# Reading an antibody interface with TBC1D23

The starting design is an antibody Fv modelled against chicken TBC1 domain family member 23 (TBC1D23), sitting across a target loop and neighbouring helices.

Target sequence: QLPADLRAKVWKIALNVVGKGDSLASWDGCLDLPEQSIIHKDCQELIDRLSVPEDEKSVLLLDIESVITFYCKSRNVKYSSCLGWIHLLRPLVHLRLPRSDLYNCFYAIMNKYIPRDCFLKGRPFHLFRLLLQYHEPELCSFLDTKKMTPDSYALNWLGSLFSYYCSTEVTQAIWDGYLQQA

Starting design: VH: EVQLVQSGAEVKKPGESLKISCKGSGYSFALYFIAWVRQMPGKGLEWMGMIYPDDEDTSYSPSFQGQVTISADKSITTAYLQWSSLKASDTAMYYCARLDYGEYGYFDYWGQGTLVTVSS VL: DIVMTQTPLSSPVTLGQPASISCRSSQSLVHWEGNTYLSWLQQRPGQPPRLLIYKISNRFSGVPDRFSGSGAGTDFTLKISRVEAEDVGVYYCMQATHFPLTFGGGTKVEIK

Predicted structure:
Amino acid sequence: QLPADLRAKVWKIALNVVGKGDSLASWDGCLDLPEQSIIHKDCQELIDRLSVPEDEKSVLLLDIESVITFYCKSRNVKYSSCLGWIHLLRPLVHLRLPRSDLYNCFYAIMNKYIPRDCFLKGRPFHLFRLLLQYHEPELCSFLDTKKMTPDSYALNWLGSLFSYYCSTEVTQAIWDGYLQQA
Amino acid sequence: EVQLVQSGAEVKKPGESLKISCKGSGYSFALYFIAWVRQMPGKGLEWMGMIYPDDEDTSYSPSFQGQVTISADKSITTAYLQWSSLKASDTAMYYCARLDYGEYGYFDYWGQGTLVTVSS
Amino acid sequence: DIVMTQTPLSSPVTLGQPASISCRSSQSLVHWEGNTYLSWLQQRPGQPPRLLIYKISNRFSGVPDRFSGSGAGTDFTLKISRVEAEDVGVYYCMQATHFPLTFGGGTKVEIK
Repeated sequence: QLPADLRAKVWKIALNVVGKGDSLASWDGCLDLPEQSIIHKDCQELIDRLSVPEDEKSVLLLDIESVITFYCKSRNVKYSSCLGWIHLLRPLVHLRLPRSDLYNCFYAIMNKYIPRDCFLKGRPFHLFRLLLQYHEPELCSFLDTKKMTPDSYALNWLGSLFSYYCSTEVTQAIWDGYLQQA
Repeated sequence: EVQLVQSGAEVKKPGESLKISCKGSGYSFALYFIAWVRQMPGKGLEWMGMIYPDDEDTSYSPSFQGQVTISADKSITTAYLQWSSLKASDTAMYYCARLDYGEYGYFDYWGQGTLVTVSS
Repeated sequence: DIVMTQTPLSSPVTLGQPASISCRSSQSLVHWEGNTYLSWLQQRPGQPPRLLIYKISNRFSGVPDRFSGSGAGTDFTLKISRVEAEDVGVYYCMQATHFPLTFGGGTKVEIK
């Protein structure tokens, strides 16, 4: 596991973003998407759960909302709360990165580690359940009694790089190991 | 040594598509931006856009947004500039250049150029 | 877009004499982190551009010491202390502080 004070530097290196510079320089600064109120609400909920001084929350809110907004504009993607992006941003926000670094890390994660689309509902999720049943049979039984299919809970985990259902500290510990291997 | 080698000259008619290439060698290709620069006959330099091959993060000058597509394939260390429908006004020399955007803000190595001629 | 204005447009120079090229930007080129990303490029006839100077005054590797850069903020100068025949070409300033990246219009250096 990484020392917490070193984690920001190591993650930037592991994500290959040290050389990317100020990507937000190309953004017009406008928070004007049709879905902007949904983005704002989700960002506010994340910020409200953080243990930071109140005077820092407004700056962080603007940074996070700007990152999501610019990503949507640059990639021509419509934001939805169920995409799990807030869960991807949560471990990064705790690193207290400058906004440009936050964006670059988020972009790298989205492009390199988040599986795309409909193939997530296929045979890989069945294999995932078999491995889960072997290593965590009690959890697997619990999920079965809730009638949660492998594609439902694996999608949330893979779509959020294991941040969904985990605390920030647990997620960061997972990311410390996972990003260094990749 | 760092090299950027571009594809050869092209002669095209208006309305045709075109994809020109820039192959990098001698450095960690994925970890530097590749930029495309246009030089119209007898004119100065115009920055068209850039791509970071590692994660395919792509940016365009507003003057070129929607007119060209910049892409890269890091497995073969190659960047591309592409038109879906060429115009006579696209006649120019096109350079690729390596951009160290994160530290120095400079274009340190340039390709030899690809001359594109579009005429009916 | 940041406008980069170069003067003169043409600089005929006698061999061995100095040349001085000015570049002025429409806004400060000081980045919020403190660096100034102003470069000078040389384009000899029929050749691609070549980097000479970066971050105002630093010579790139292999560039002769007769080339020097100076300036701050919005006003920048490239000097060639003694012009040689091989210095004939067009010189461009370029900024990478602001998006989009922009070039000056160029200054042609030629021998009288």

Numbering runs sequentially along each chain. Heavy-chain Phe33, Tyr52, Asp55 and Asp57 surround target Lys20, while heavy-chain Leu31, Tyr52 and Asp54 meet target Asn16. Light-chain Trp32 hydrogen-bonds to target Asp22, and light-chain Phe99 rests against target Ala25 and Ser26.

All structures and binding changes here are computed, not measured in the lab. Each design is compared with its parent, the best design so far.

## 1. Heavy-chain Asp54 to Glu and Glu56 to Ser

Q: After these mutations, how well does the antibody bind?

A: Far less well than the parent, the model predicts. Heavy-chain Asp54 hydrogen-bonds to target Asn16 and forms a salt bridge with target Lys112, whereas heavy-chain Glu56 only grazes target Tyr107. The variant cannot be placed reliably. Glutamate keeps the charge at position 54 but may be too long, though either mutation could be responsible.

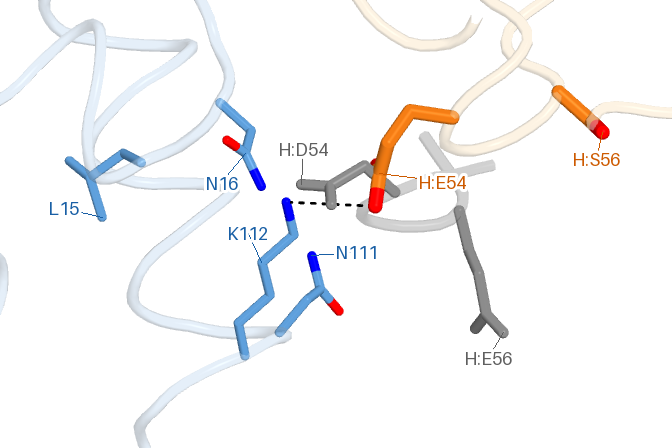
Heavy-chain Asp54 to Glu and Glu56 to Ser, with old side chains gray, new ones orange, and target Leu15, Asn16, Asn111 and Lys112 blue. Each close-up shows one of several predicted models, with close polar atoms joined by dashes; some don't hold up in repeat predictions, and the text doesn't count them.

## 2. Heavy-chain Ala30 to Phe

Q: Does this variant bind less well than the parent?

A: Yes, predicted binding is far weaker. Heavy-chain Ala30 has no consistent target contact, yet phenylalanine leaves the docking uncertain. Lost contacts cannot explain this; perhaps the ring crowds the loop near target Asn16.

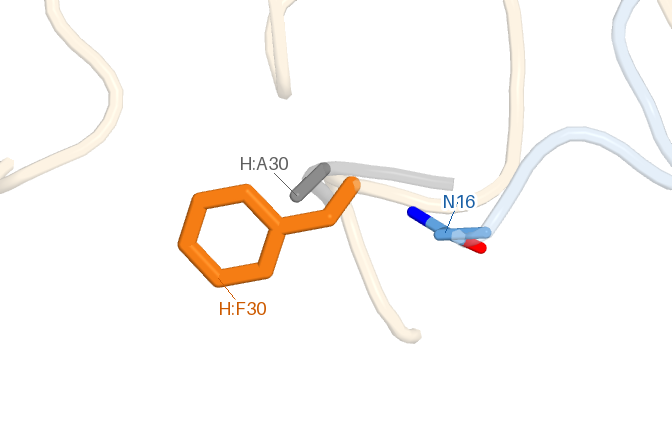
Heavy-chain Ala30 to Phe, with target Asn16.

## 3. Heavy-chain Ala30 to Met and Tyr52 to Gln

Q: Does this pair favour or disfavour binding?

A: It strongly disfavours predicted binding. Heavy-chain Tyr52 hydrogen-bonds to the backbone of target Asn16 and lies against target Lys20, and the variant finds no dependable position. Losing the ring may matter, as may the added bulk at position 30, but this design cannot separate them.

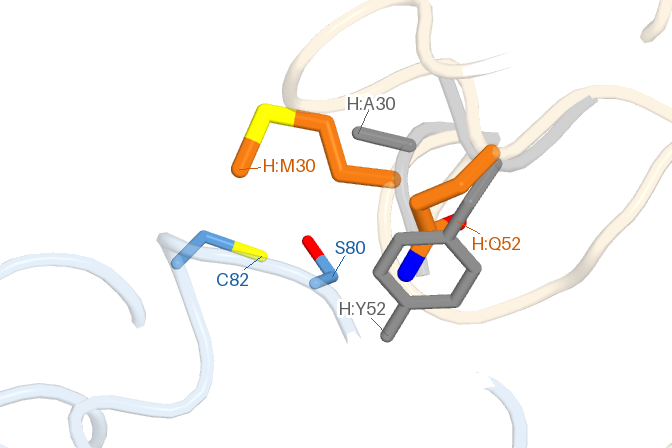
Heavy-chain Ala30 to Met and Tyr52 to Gln, with the parent overlaid on the new pose and target Ser80 and Cys82 drawn.

## 4. Heavy-chain Ala30 to Thr and Ser59 to Arg

Q: Suppose someone swaps in this pair. Is that an upgrade?

A: Yes, a predicted upgrade, and both mutations carry forward. Neither old residue touches the target steadily. Heavy-chain Thr30 now hydrogen-bonds through its backbone to target Asn16, whose packing partner shifts from heavy-chain Leu31 to Tyr52. Heavy-chain Arg59 reaches target Ser23, although it brings positive charge near target Lys20. The new contacts plausibly outweigh that repulsion, but neither mutation can take sole credit.

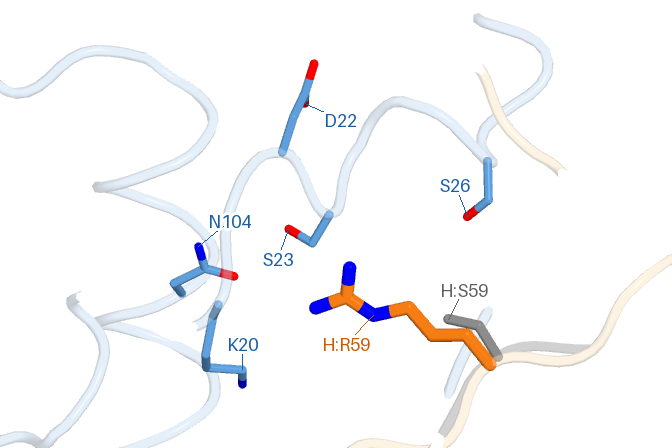
Heavy-chain Ser59 to Arg, with target Lys20, Asp22, Ser23, Ser26 and Asn104.

## 5. Heavy-chain Asp57 to Asn

Q: With this mutation, how well does the antibody bind?

A: Much less well, by prediction. Heavy-chain Asp57 contacts target Tyr107 and forms a salt bridge with target Lys20. Asparagine is similar in shape but neutral, and gives no trustworthy complex. The charge probably matters, perhaps especially with heavy-chain Arg59 nearby.

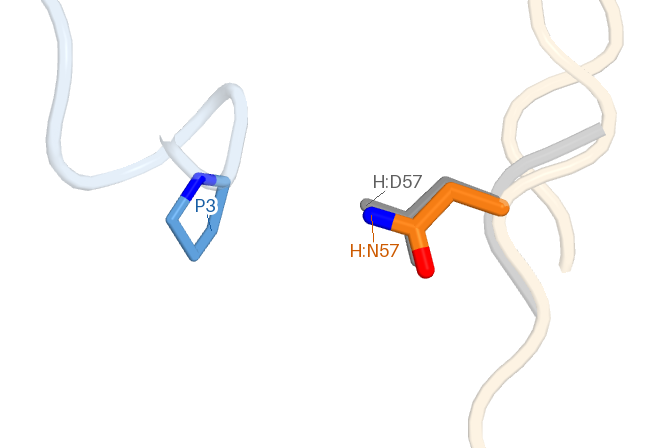
Heavy-chain Asp57 to Asn, with the parent overlaid on the new pose and target Pro3 drawn.

## 6. Heavy-chain Tyr52 to Ile

Q: Is this variant a weaker binder than the parent?

A: Yes, far weaker in the model. Heavy-chain Tyr52 hydrogen-bonds to target Asn16 and fits against that residue, Gly19 and Lys20. With isoleucine, the placement becomes unreliable. A branched hydrocarbon presumably cannot replace a flat ring tipped with a hydroxyl.

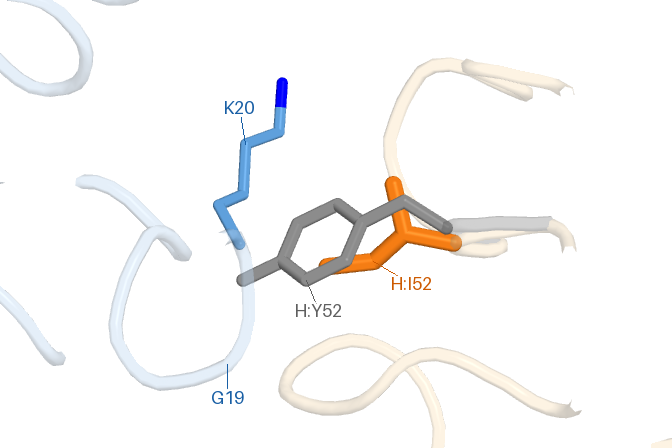
Heavy-chain Tyr52 to Ile, with the parent overlaid on the new pose and target Gly19 and Lys20 drawn.

## 7. Light-chain His31 to Phe

Q: Does this mutation favour or disfavour binding?

A: It heavily disfavours computed binding. In the parent, light-chain His31 touches and hydrogen-bonds to target Asp22. Phenylalanine keeps a ring but cannot make that bond, and no convincing complex results. The target's carboxylate seems to need a polar partner.

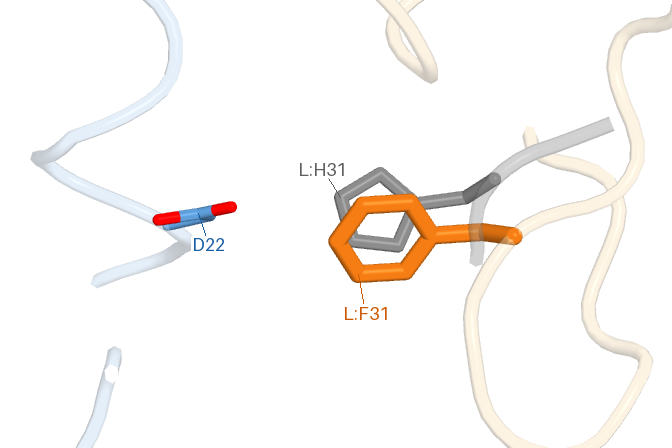
Light-chain His31 to Phe, with target Asp22.

## 8. Heavy-chain Gly102 to Asp

Q: Would swapping in aspartate be an upgrade?

A: No, a large predicted downgrade. Heavy-chain Gly102 makes a backbone-to-backbone hydrogen bond with target Gly19. Such a close approach may require glycine's small size or flexibility, though the variant's pose is too uncertain to confirm this.

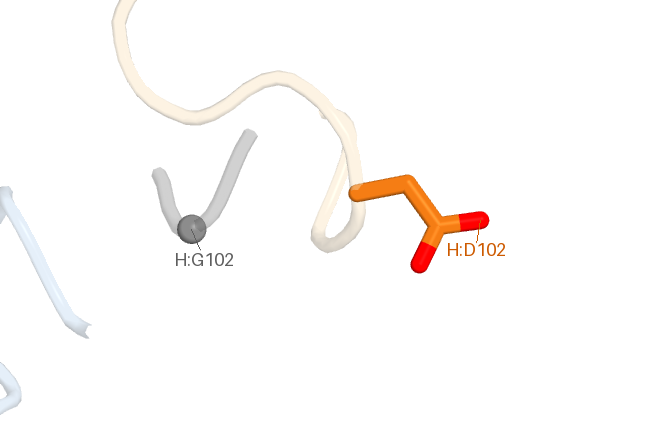
Heavy-chain Gly102 to Asp, with the parent overlaid on the new pose and no target residue close enough to draw.

## 9. Heavy-chain Asp54 to Tyr

Q: How well does the antibody bind after this mutation?

A: It is expected to bind far less well. Tyrosine removes the charge that pairs with target Lys112 and adds bulk where aspartate hydrogen-bonds to target Asn16. No reliable arrangement emerges. Together with design 1, this suggests that the site prefers a short acid.

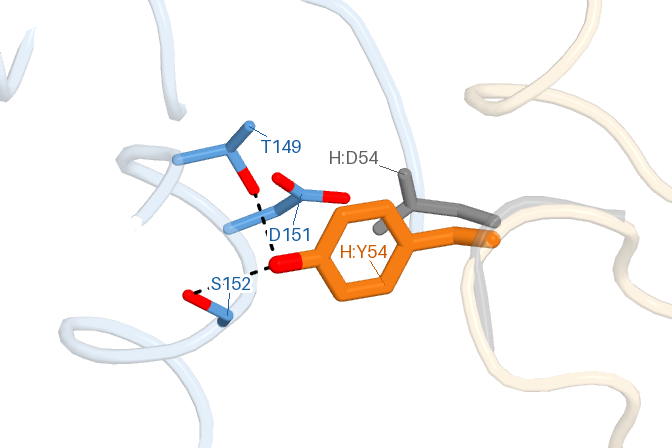
Heavy-chain Asp54 to Tyr, with the parent overlaid on the new pose and target Thr149, Asp151 and Ser152 drawn.

## 10. Heavy-chain Leu31 to Ser

Q: Does the serine variant bind less well than the parent?

A: No, it is predicted to bind better, and becomes the parent. Heavy-chain Leu31 only brushes target Asn16 and Gly19, whereas serine hydrogen-bonds to that asparagine. A small hydroxyl apparently suits this polar spot better than a loosely fitting hydrocarbon.

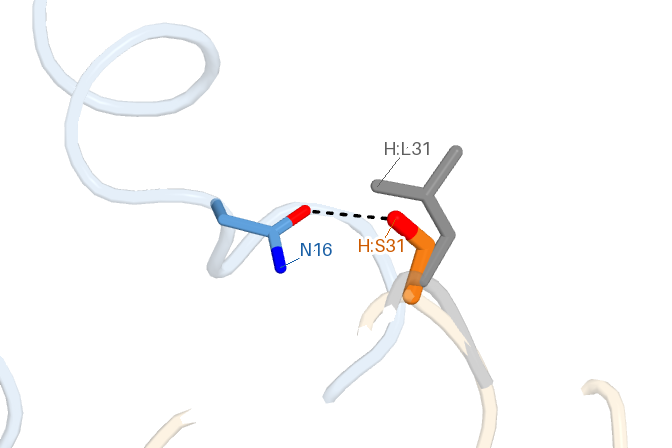
Heavy-chain Leu31 to Ser, with target Asn16.

## 11. Heavy-chain Tyr52 to Gln

Q: On its own, does this mutation favour or disfavour binding?

A: It sharply disfavours modelled binding. Glutamine merely skims target Asn16 and Lys20, losing tyrosine's packing and its bond to the target backbone. Heavy-chain Ser31 and light-chain His31 also lose hydrogen bonds. New contacts, including a salt bridge from heavy-chain Glu56 to target Arg116, do not compensate. Tyrosine may help align the wider interface.

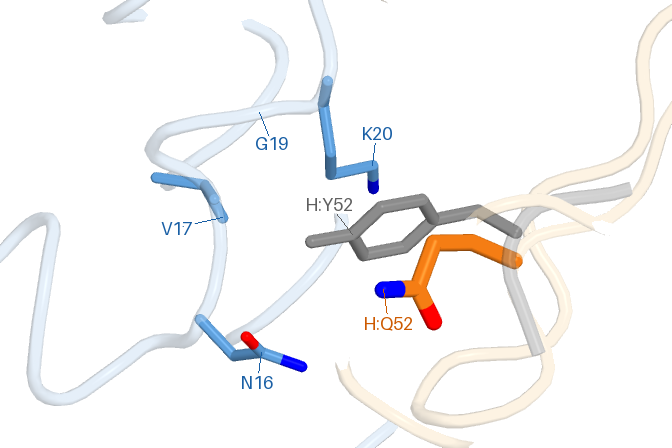
Heavy-chain Tyr52 to Gln, with target Asn16, Val17, Gly19 and Lys20.

## 12. Heavy-chain Phe33 to Trp

Q: Suppose tryptophan goes in here. Is that an upgrade?

A: Yes, predicted binding improves, and the mutation is kept. Both rings lie against target Lys20, but tryptophan also hydrogen-bonds to its backbone. The indole NH, which phenylalanine lacks, probably explains the gain.

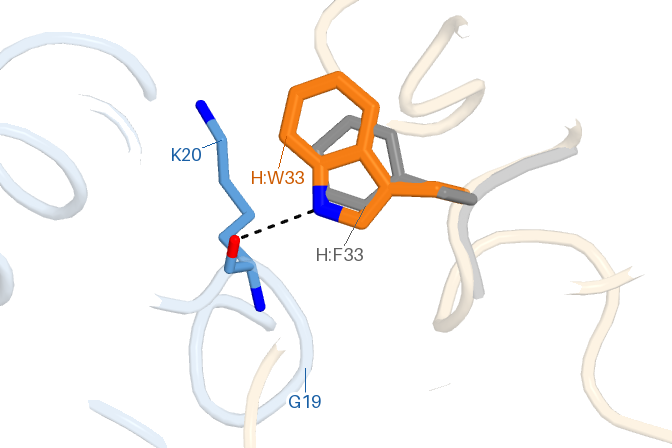
Heavy-chain Phe33 to Trp, with target Gly19 and Lys20.

## 13. Heavy-chain Ser31 to Trp and Arg59 to Phe

Q: After these mutations, how well does the antibody bind?

A: Less well than the parent, by prediction. Heavy-chain Trp31 loses serine's hydrogen bond to target Asn16 and makes only glancing contact. Heavy-chain Phe59 sits against target Ser23, Ser26 and Phe70, but lacks arginine's hydrogen bonds to those serines. Despite new bonds from neighbouring residues to target Arg75 and Tyr103, the polar losses seem to dominate; each mutation's share is unknown.

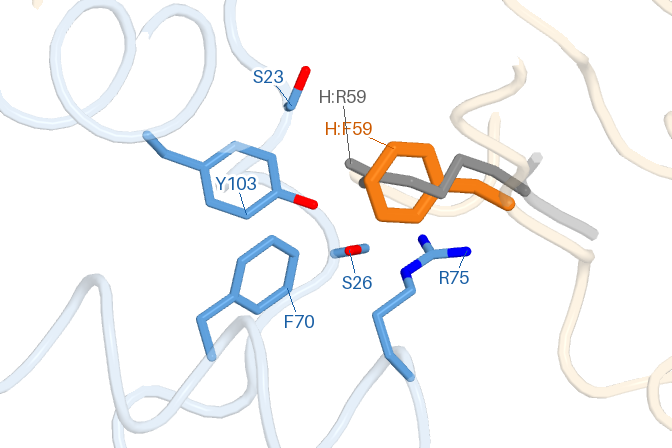
Heavy-chain Arg59 to Phe, with target Ser23, Ser26, Phe70, Arg75 and Tyr103.

## 14. Heavy-chain Asp57 to Leu

Q: Does the leucine variant bind less well than the parent?

A: Yes, computed binding weakens. Leucine loses the salt bridge to target Lys20 and scarcely meets it or target Tyr107. Heavy-chain Tyr52 and Asp54 lose some packing, while contacts appear elsewhere, including from the light chain to target Arg99 and Ser100. As with asparagine, the missing charge is a likely cause, although this drop is milder and comes from a different parent.

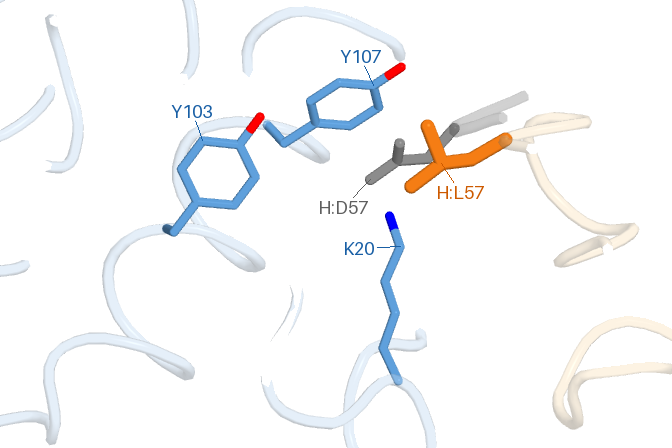
Heavy-chain Asp57 to Leu, with target Lys20, Tyr103 and Tyr107.

## What this target wants

Design 12 ranks best, with far better predicted binding than the start and a confidently modelled interface. It carries heavy-chain Ala30 to Thr, Leu31 to Ser, Phe33 to Trp and Ser59 to Arg.

Final design: VH: EVQLVQSGAEVKKPGESLKISCKGSGYSFTSYWIAWVRQMPGKGLEWMGMIYPDDEDTRYSPSFQGQVTISADKSITTAYLQWSSLKASDTAMYYCARLDYGEYGYFDYWGQGTLVTVSS VL: DIVMTQTPLSSPVTLGQPASISCRSSQSLVHWEGNTYLSWLQQRPGQPPRLLIYKISNRFSGVPDRFSGSGAGTDFTLKISRVEAEDVGVYYCMQATHFPLTFGGGTKVEIK

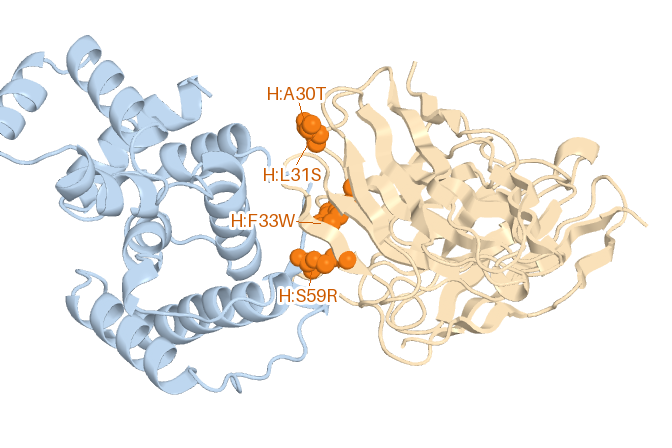
The whole final complex, with the target pale blue, the antibody pale orange and side chains that differ from the start as orange spheres.

The predictions favour surrounding target Lys20 with acids and with aromatic rings that can hydrogen-bond: heavy-chain Trp33, Tyr52 and Asp57, alongside the untested Asp55. Around target Asn16, they favour compact polar residues: heavy-chain Ser31 and Asp54, the latter also pairing with target Lys112. Heavy-chain Thr30 and Arg59 are supported as a pair. Heavy-chain Gly102 suits the close approach to target Gly19, and light-chain His31 gives target Asp22 a polar partner.

The predictions argue against bulky residues at heavy-chain positions 30, 31 and 54, neutralising heavy-chain Asp57, removing the ring of heavy-chain Tyr52, or putting an acid at heavy-chain position 102. They also disfavour trading a hydrogen-bonding side chain for a purely hydrophobic one along this target loop.